Engineer: The target is acyl carrier protein from Nocardiaceae. Both chains are numbered sequentially as shown.
Target sequence: MATQFTLEDLRRILREGSGDSAGLDGDFAEIEFETLGYESLALLETTSRIKREFGVTLDDDAVVAATTPQQLVDLVNTALLADAQAP
Starting nanobody sequence: QVQLQESGGGLVQAGSSLRLACAATGSITNFALMGWYRQAPGKQRGMVAIIFSKGVANYADSVKGRFTISRDNAKNTVYLQMNSLKPEDTATYYCHALSSNYTSSSDTYELYWGQGTQVTVSS

Modelled complex:
């Protein structure tokens, strides 16, 4: 099981699901998903791939609140670390 | 190194309000995400609310409309306003903060937890 989710992991998953990679070639971390051309349905599909591949528990409502790639990466890493670190 | 200190827990009657605060002290002052988890005895730990540094917040369905999270980035403090408390809100509430080092050659993430503060809601 991976210990970290990265922007490169997200780039890969977005490319596999959507196919439109033009905005993904550069530094895309702070470009809003809507500006990159990704709508809510595409992000829900991306989230489903993340949950499956990384074994992480994510609330679909929480993912919608992440409007940029960096926010989504931060959210996923919080969930991964929380699963590994019981209070 | 970072310490998270919760305050504001207690014993209250159903329908009451409480405000939790969590102050982060130490060498790290720029958290990408802060929030609250809670755990009742015999239950799995669950997310209550999270807030990004730019102020976007998200909530568990069970607390939407009753709880409000906010943060003061200058003080590295996150708040949870809990209204219309119910007995099922009884739990230990844990503050958490995610730090990341985006300025290094690789991104790294650290998740910090507070000691927990007890909230007990009696009927």

Analyst: Every structure and every effect on binding discussed here comes from a structure prediction model; these are presumably reasonable guesses, not measurements.

Engineer: The first mutant changes serine 100 to arginine. Ser100 is in CDR3 and makes no steady contact with the target. Compared with the parent, meaning the best design so far, tell me plainly whether this substitution helps or harms the binder's binding.

Analyst: It is predicted to help, by a plain margin, so Arg100 joins the parent. The new side chain packs against target Gln70 and Asp74 and forms a salt bridge with Asp74. Tyr102 of the binder loses its hydrogen bond to Gln70. The likely reason for the gain is charge: a positive side chain now meets a negative one where serine offered nothing.

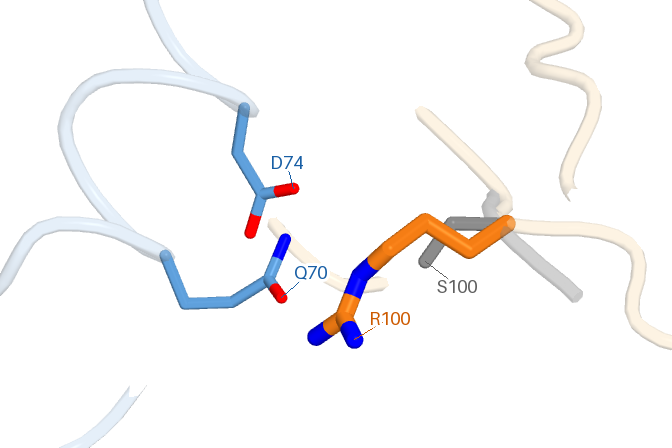
Serine 100 to arginine, with the old side chain in gray, the new one in orange and target residues Gln70 and Asp74 in blue. The close-ups each come from a single predicted structure, whose polar contacts are dashed; the text counts only contacts that most of the models share.

Engineer: Next is tyrosine 109 to valine, also in CDR3. Tyr109 packs against target Gln4, Val73, Asp74 and Asn77, and hydrogen-bonds to Gln70 and Asp74. I'd be much obliged if you could tell me whether this improves the affinity of the binder for the target.

Analyst: No, predicted affinity is steady, and the parent keeps Tyr109. Val109 retains only Gln4 and Asn77, and the salt bridge between binder Lys54 and target Glu30 also disappears. On contacts alone I would expect a loss, so they don't explain this result.

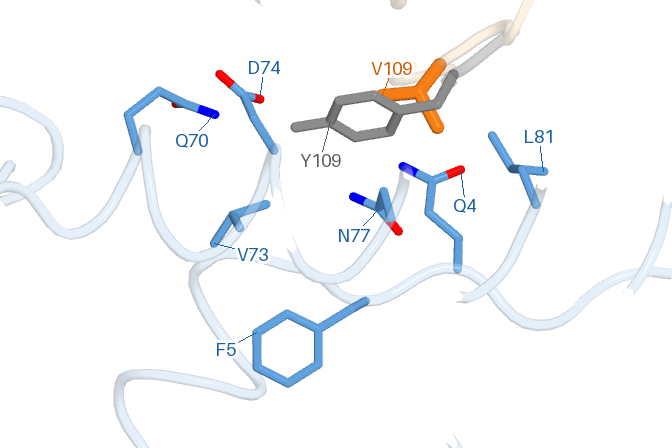
Tyrosine 109 to valine, with target residues Gln4, Phe5, Gln70, Val73, Asp74, Asn77 and Leu81.

Engineer: This mutant has four substitutions: isoleucine 50 to glutamate and asparagine 58 to histidine in CDR2, and leucine 98 to aspartate and tyrosine 109 to phenylalanine in CDR3. In the parent, Ile50 grazes Leu75. Asn58 packs against Ala62 and Ala65, and its side chain hydrogen-bonds to the backbone of Asp61 and Ala62. Leu98 packs against Asp74, and Tyr109 is as before. Do these changes cost us anything in binding to the target?

Analyst: Yes, a large loss of binding is predicted, and the parent stands. The model can no longer place the binder on the target with any confidence, so there are no new contacts to trust. Two of the new side chains are acidic, and the target surface here carries Asp61 and Asp74, so charge repulsion is a reasonable suspicion. With four changes made together, though, none can be blamed individually.

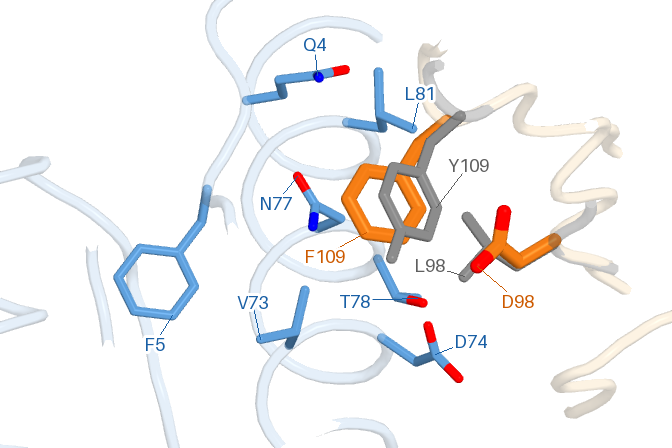
Tyrosine 109 to phenylalanine and leucine 98 to aspartate, laid onto the earlier design's pose, with target residues Gln4, Phe5, Val73, Asp74, Asn77, Thr78 and Leu81.

Engineer: Now leucine 111 to alanine, alone. Leu111, late in CDR3, packs against target Leu81 and Ala82. With respect to the target, would you kindly let me know whether this mutant is predicted to be an improvement on the parent?

Analyst: No, it is predicted to be a large step backward, so Leu111 stays. Ala111 still reaches Leu81 but not Ala82. Elsewhere, Arg45 loses its packing on Pro87 and Arg100 its packing on Asp74, while Leu98 picks up Thr78. Alanine is probably too small to fill the greasy contact that leucine makes.

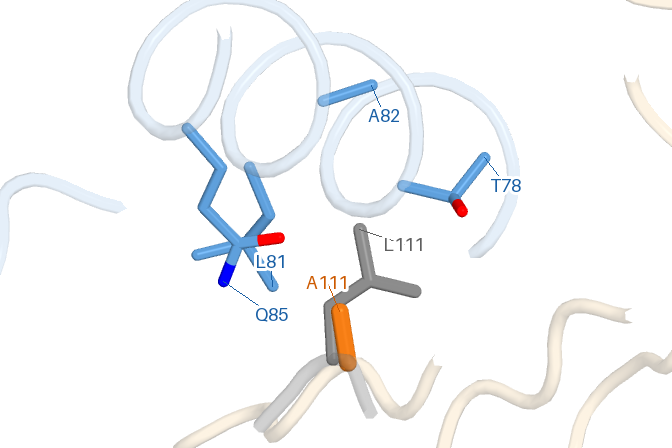
Leucine 111 to alanine, with target residues Thr78, Leu81, Ala82 and Gln85.

Engineer: Back to CDR2, with asparagine 58 to alanine as the only change. That gives up the side chain's hydrogen bonds to the backbone of Asp61 and Ala62, and trims its packing on Ala62 and Ala65. Is this mutant predicted to bind the target more strongly?

Analyst: Yes, it appears to bind more strongly, by a plain margin, and Ala58 enters the parent. Ala58 itself packs only on Ala62. Its neighbours gain, however: Leu33 packs on Leu75, Met47 on Asp59 and Ile50 on Ala62. The smaller side chain may let the surrounding residues sit closer to the target, which would outweigh the lost hydrogen bonds.

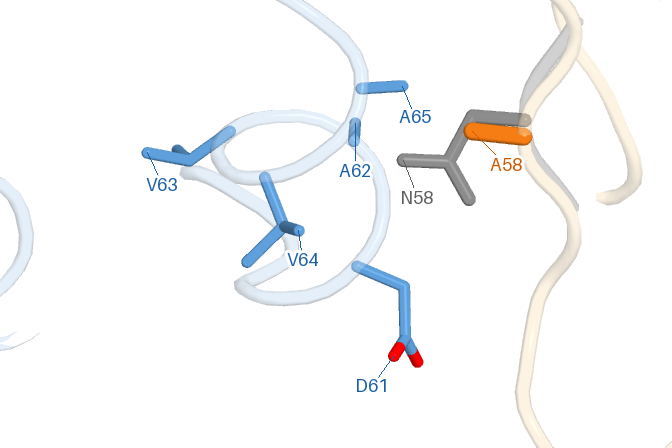
Asparagine 58 to alanine, with target residues Asp61, Ala62, Val63, Val64 and Ala65.

Engineer: Glutamate 110 to tyrosine comes next. Glu110, in CDR3, only grazes Leu81. If this were the only difference from the parent, would binding remain the same?

Analyst: Yes, it is predicted to remain about the same, and Glu110 is kept. Tyr110 also just grazes Leu81. The side chain seems to sit at the margin of the interface, where its size and charge matter little.

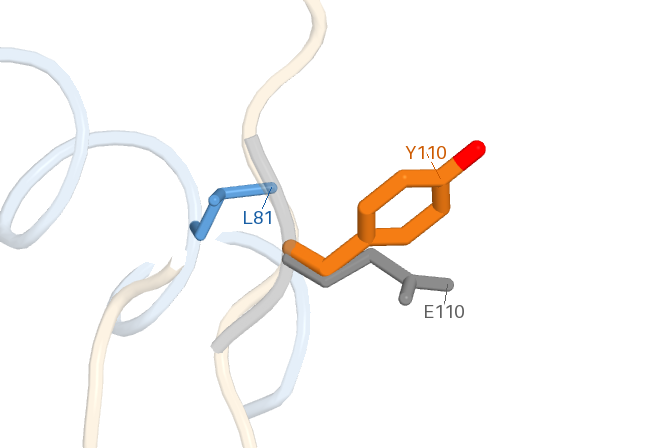
Glutamate 110 to tyrosine, with target residue Leu81.

Engineer: Another mutant with four substitutions: leucine 33 to alanine in CDR1, then aspartate 107 to glutamate, glutamate 110 to glutamine and leucine 111 to aspartate in CDR3. Leu33 packs on Leu75. Asp107 hydrogen-bonds to Gln4 through its own backbone. Glu110 grazes Leu81, and Leu111 packs on Thr78, Leu81 and Ala82. Tell me plainly whether the set helps or harms binding.

Analyst: It is predicted to harm binding, plainly, and the parent is unchanged. Ala33 merely brushes Thr78, Glu107 loses the hydrogen bond, Gln110 behaves as Glu110 did, and Asp111 keeps only Leu81. A charged residue in place of Leu111 is a plausible contributor, given what alanine does there, but the set can't be separated.

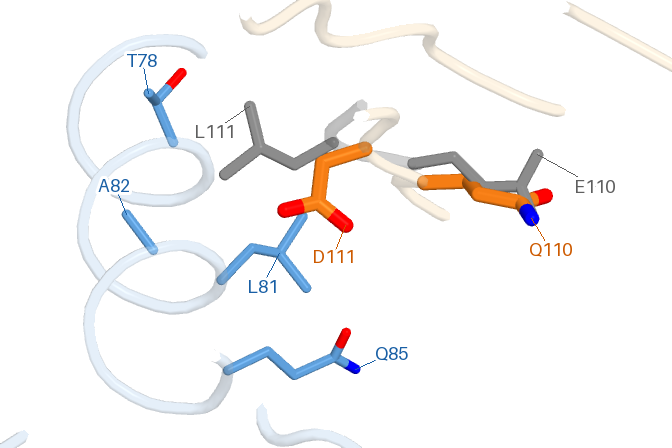
Leucine 111 to aspartate and glutamate 110 to glutamine, with target residues Thr78, Leu81, Ala82 and Gln85.

Engineer: Threonine 108 to valine, then. Thr108, in CDR3, has only a faint touch on Gln4. Does this improve the affinity of the binder for the target?

Analyst: No, predicted affinity is steady, and Thr108 remains. Val108 touches Gln4 just as faintly. The two side chains are similar in size, and so little contact leaves little to change.

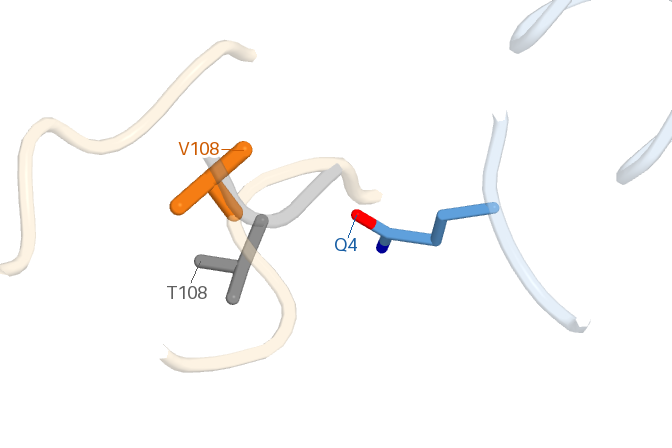
Threonine 108 to valine, with target residue Gln4.

Engineer: In CDR2, valine 56 to threonine. Val56 packs on Ala65. Does the swap cost us anything in binding to the target?

Analyst: No cost; binding is predicted to hold, without a gain, so the parent keeps Val56. Thr56 packs on Ala65 too, as its similar size would suggest.

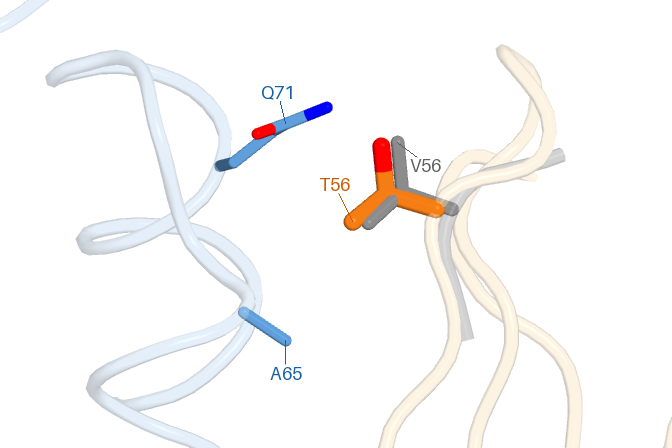
Valine 56 to threonine, with target residues Ala65 and Gln71.

Engineer: Position 108 again, this time threonine to isoleucine, starting from the same faint touch on Gln4. Is this mutant predicted to be an improvement on the parent?

Analyst: No, the two are predicted to be roughly equal, and Thr108 stays. Ile108 adds greasy bulk but still only skims Gln4, so the extra size apparently finds nothing to pack against.

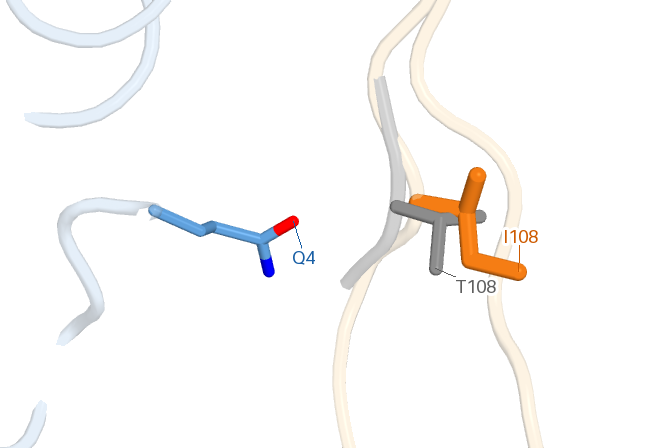
Threonine 108 to isoleucine, with target residue Gln4.

Engineer: And threonine 108 to methionine, which is longer and more flexible? Is that predicted to bind the target more strongly?

Analyst: No, it appears comparable, and the parent carries on. Met108 loses even the faint touch on Gln4, which suggests that contact was contributing very little.

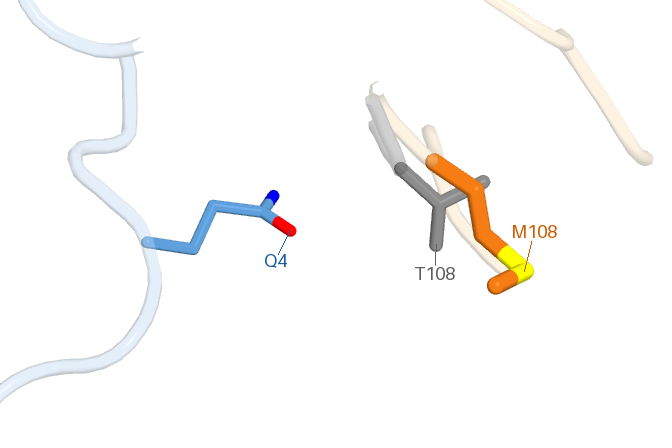
Threonine 108 to methionine, with target residue Gln4.

Engineer: Valine 56 to isoleucine enlarges the side chain that packs on Ala65. If that were the only difference from the parent, would binding remain the same?

Analyst: Yes, it is predicted to remain about the same, so Val56 stays. Ile56 packs on Ala65 as well, and its added bulk gains no further contact.

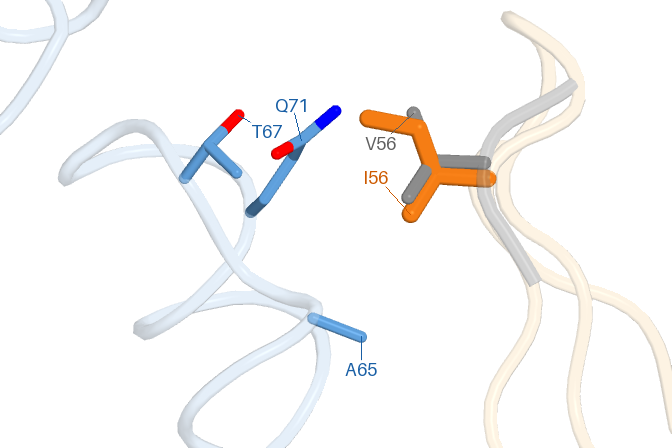
Valine 56 to isoleucine, with target residues Ala65, Thr67 and Gln71.

Engineer: Here four substitutions come together: valine 56 to threonine and tyrosine 59 to leucine in CDR2, with asparagine 101 to threonine and serine 105 to glycine in CDR3. Val56 packs on Ala65, Tyr59 grazes Asp59 and Asp61, and the other two make no steady contact. Does the set help or harm binding?

Analyst: It is predicted to help, plainly, and all four changes enter the parent. Thr56 now hydrogen-bonds through its side chain to the backbone of Ala65. Leu59 grazes only Asp61, and Thr101 and Gly105 still touch nothing steadily. Threonine 56 alone was neutral in the earlier parent, so it doesn't account for the gain by itself, and the contacts don't show what does.

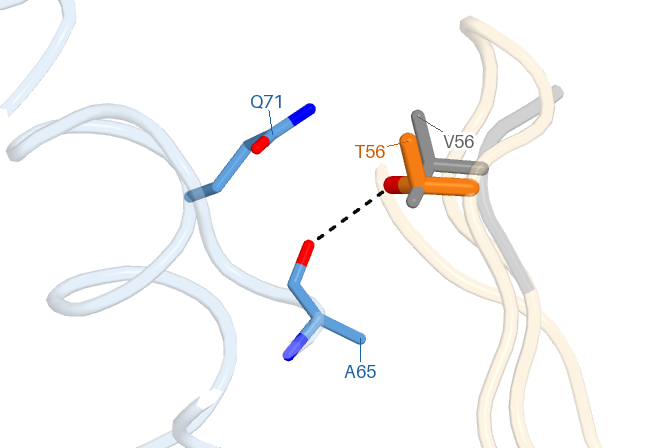
Valine 56 to threonine, with target residues Ala65 and Gln71.

Engineer: Isoleucine 50 to valine is a small trim in CDR2, where Ile50 packs on Ala62. Does it improve the affinity of the binder for the target?

Analyst: No, predicted affinity is steady, and Ile50 is retained. Val50 only grazes Ala62, while Leu33 gains packing on Asp74 and Thr78. Those shifts may offset each other.

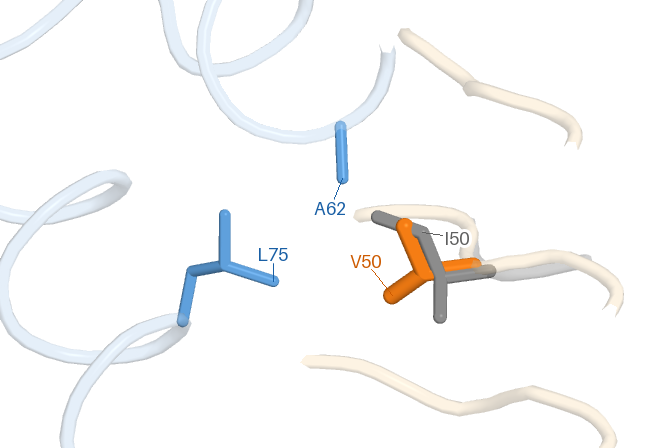
Isoleucine 50 to valine, with target residues Ala62 and Leu75.

Engineer: A similar trim in CDR3: leucine 98 to valine. Leu98 packs on Asp74. Does this one cost us anything in binding to the target?

Analyst: Yes, a plain loss of binding is predicted, so Leu98 stays. Val98 packs on Thr78 instead of Asp74, and two other contacts vanish: Leu33 on Leu75 and Trp113 on Ala82. The shorter side chain probably fills this spot less well.

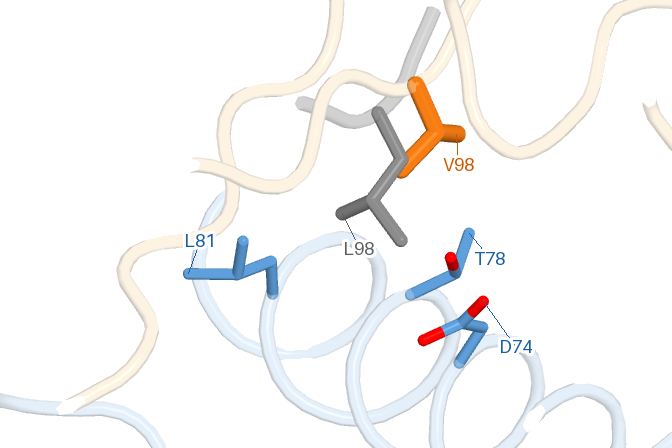
Leucine 98 to valine, with target residues Asp74, Thr78 and Leu81.

Engineer: Finally, threonine 56 to isoleucine, which removes the side chain's hydrogen bond to the backbone of Ala65. Is this mutant predicted to be an improvement on the parent?

Analyst: No, roughly equal, so Thr56 stays. Ile56 packs on Ala65 instead, and that greasy contact may make up for the lost hydrogen bond.

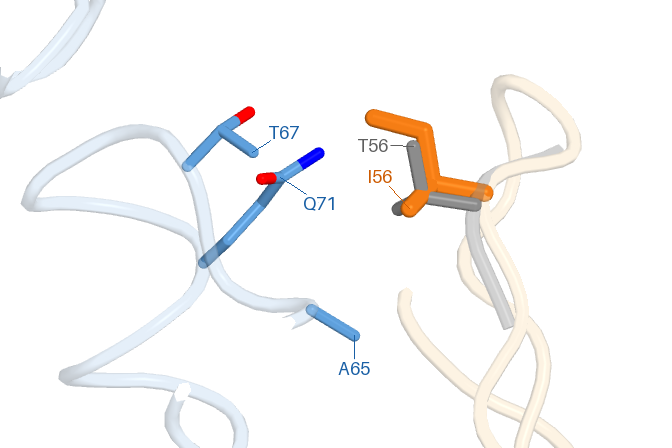
Threonine 56 to isoleucine, with target residues Ala65, Thr67 and Gln71.

Engineer: Which design is the overall best, then?

Analyst: The parent that carries Arg100, Ala58, Thr56, Leu59, Thr101 and Gly105. Its predicted improvement over the starting nanobody is large.
Final sequence: QVQLQESGGGLVQAGSSLRLACAATGSITNFALMGWYRQAPGKQRGMVAIIFSKGTAALADSVKGRFTISRDNAKNTVYLQMNSLKPEDTATYYCHALSRTYTSGSDTYELYWGQGTQVTVSS

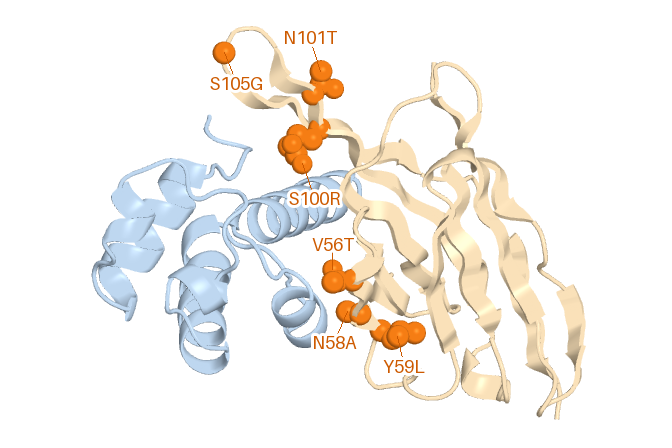
The whole final complex, with the target in pale blue, the binder in pale orange and the side chains that differ from the start as orange spheres.

Engineer: What does this target want from a binder?

Analyst: The predictions favor a greasy CDR3 core with positive charge beside it. Position 111 needs a full-sized greasy side chain against Leu81 and Ala82: alanine alone is costly, and aspartate appears in a weaker set. Position 98 favors leucine over valine. Position 100 rewards arginine, which pairs with Asp74. Lys64 and Lys54 form similar salt bridges with Asp61 and Glu30, though neither is tested by substitution.

In CDR2, position 58 favors small alanine over asparagine, despite the lost hydrogen bonds. Position 56 accepts valine, threonine or isoleucine, and position 50 accepts isoleucine or valine. Positions 108 and 110 tolerate varied side chains, so they offer little leverage. Tyr109 makes many contacts, yet valine is predicted to do about as well.

What to avoid is shrinking Leu111 or Leu98. Adding acidic side chains against this acidic surface also looks risky, but those changes only appear in sets, so that warning remains an inference.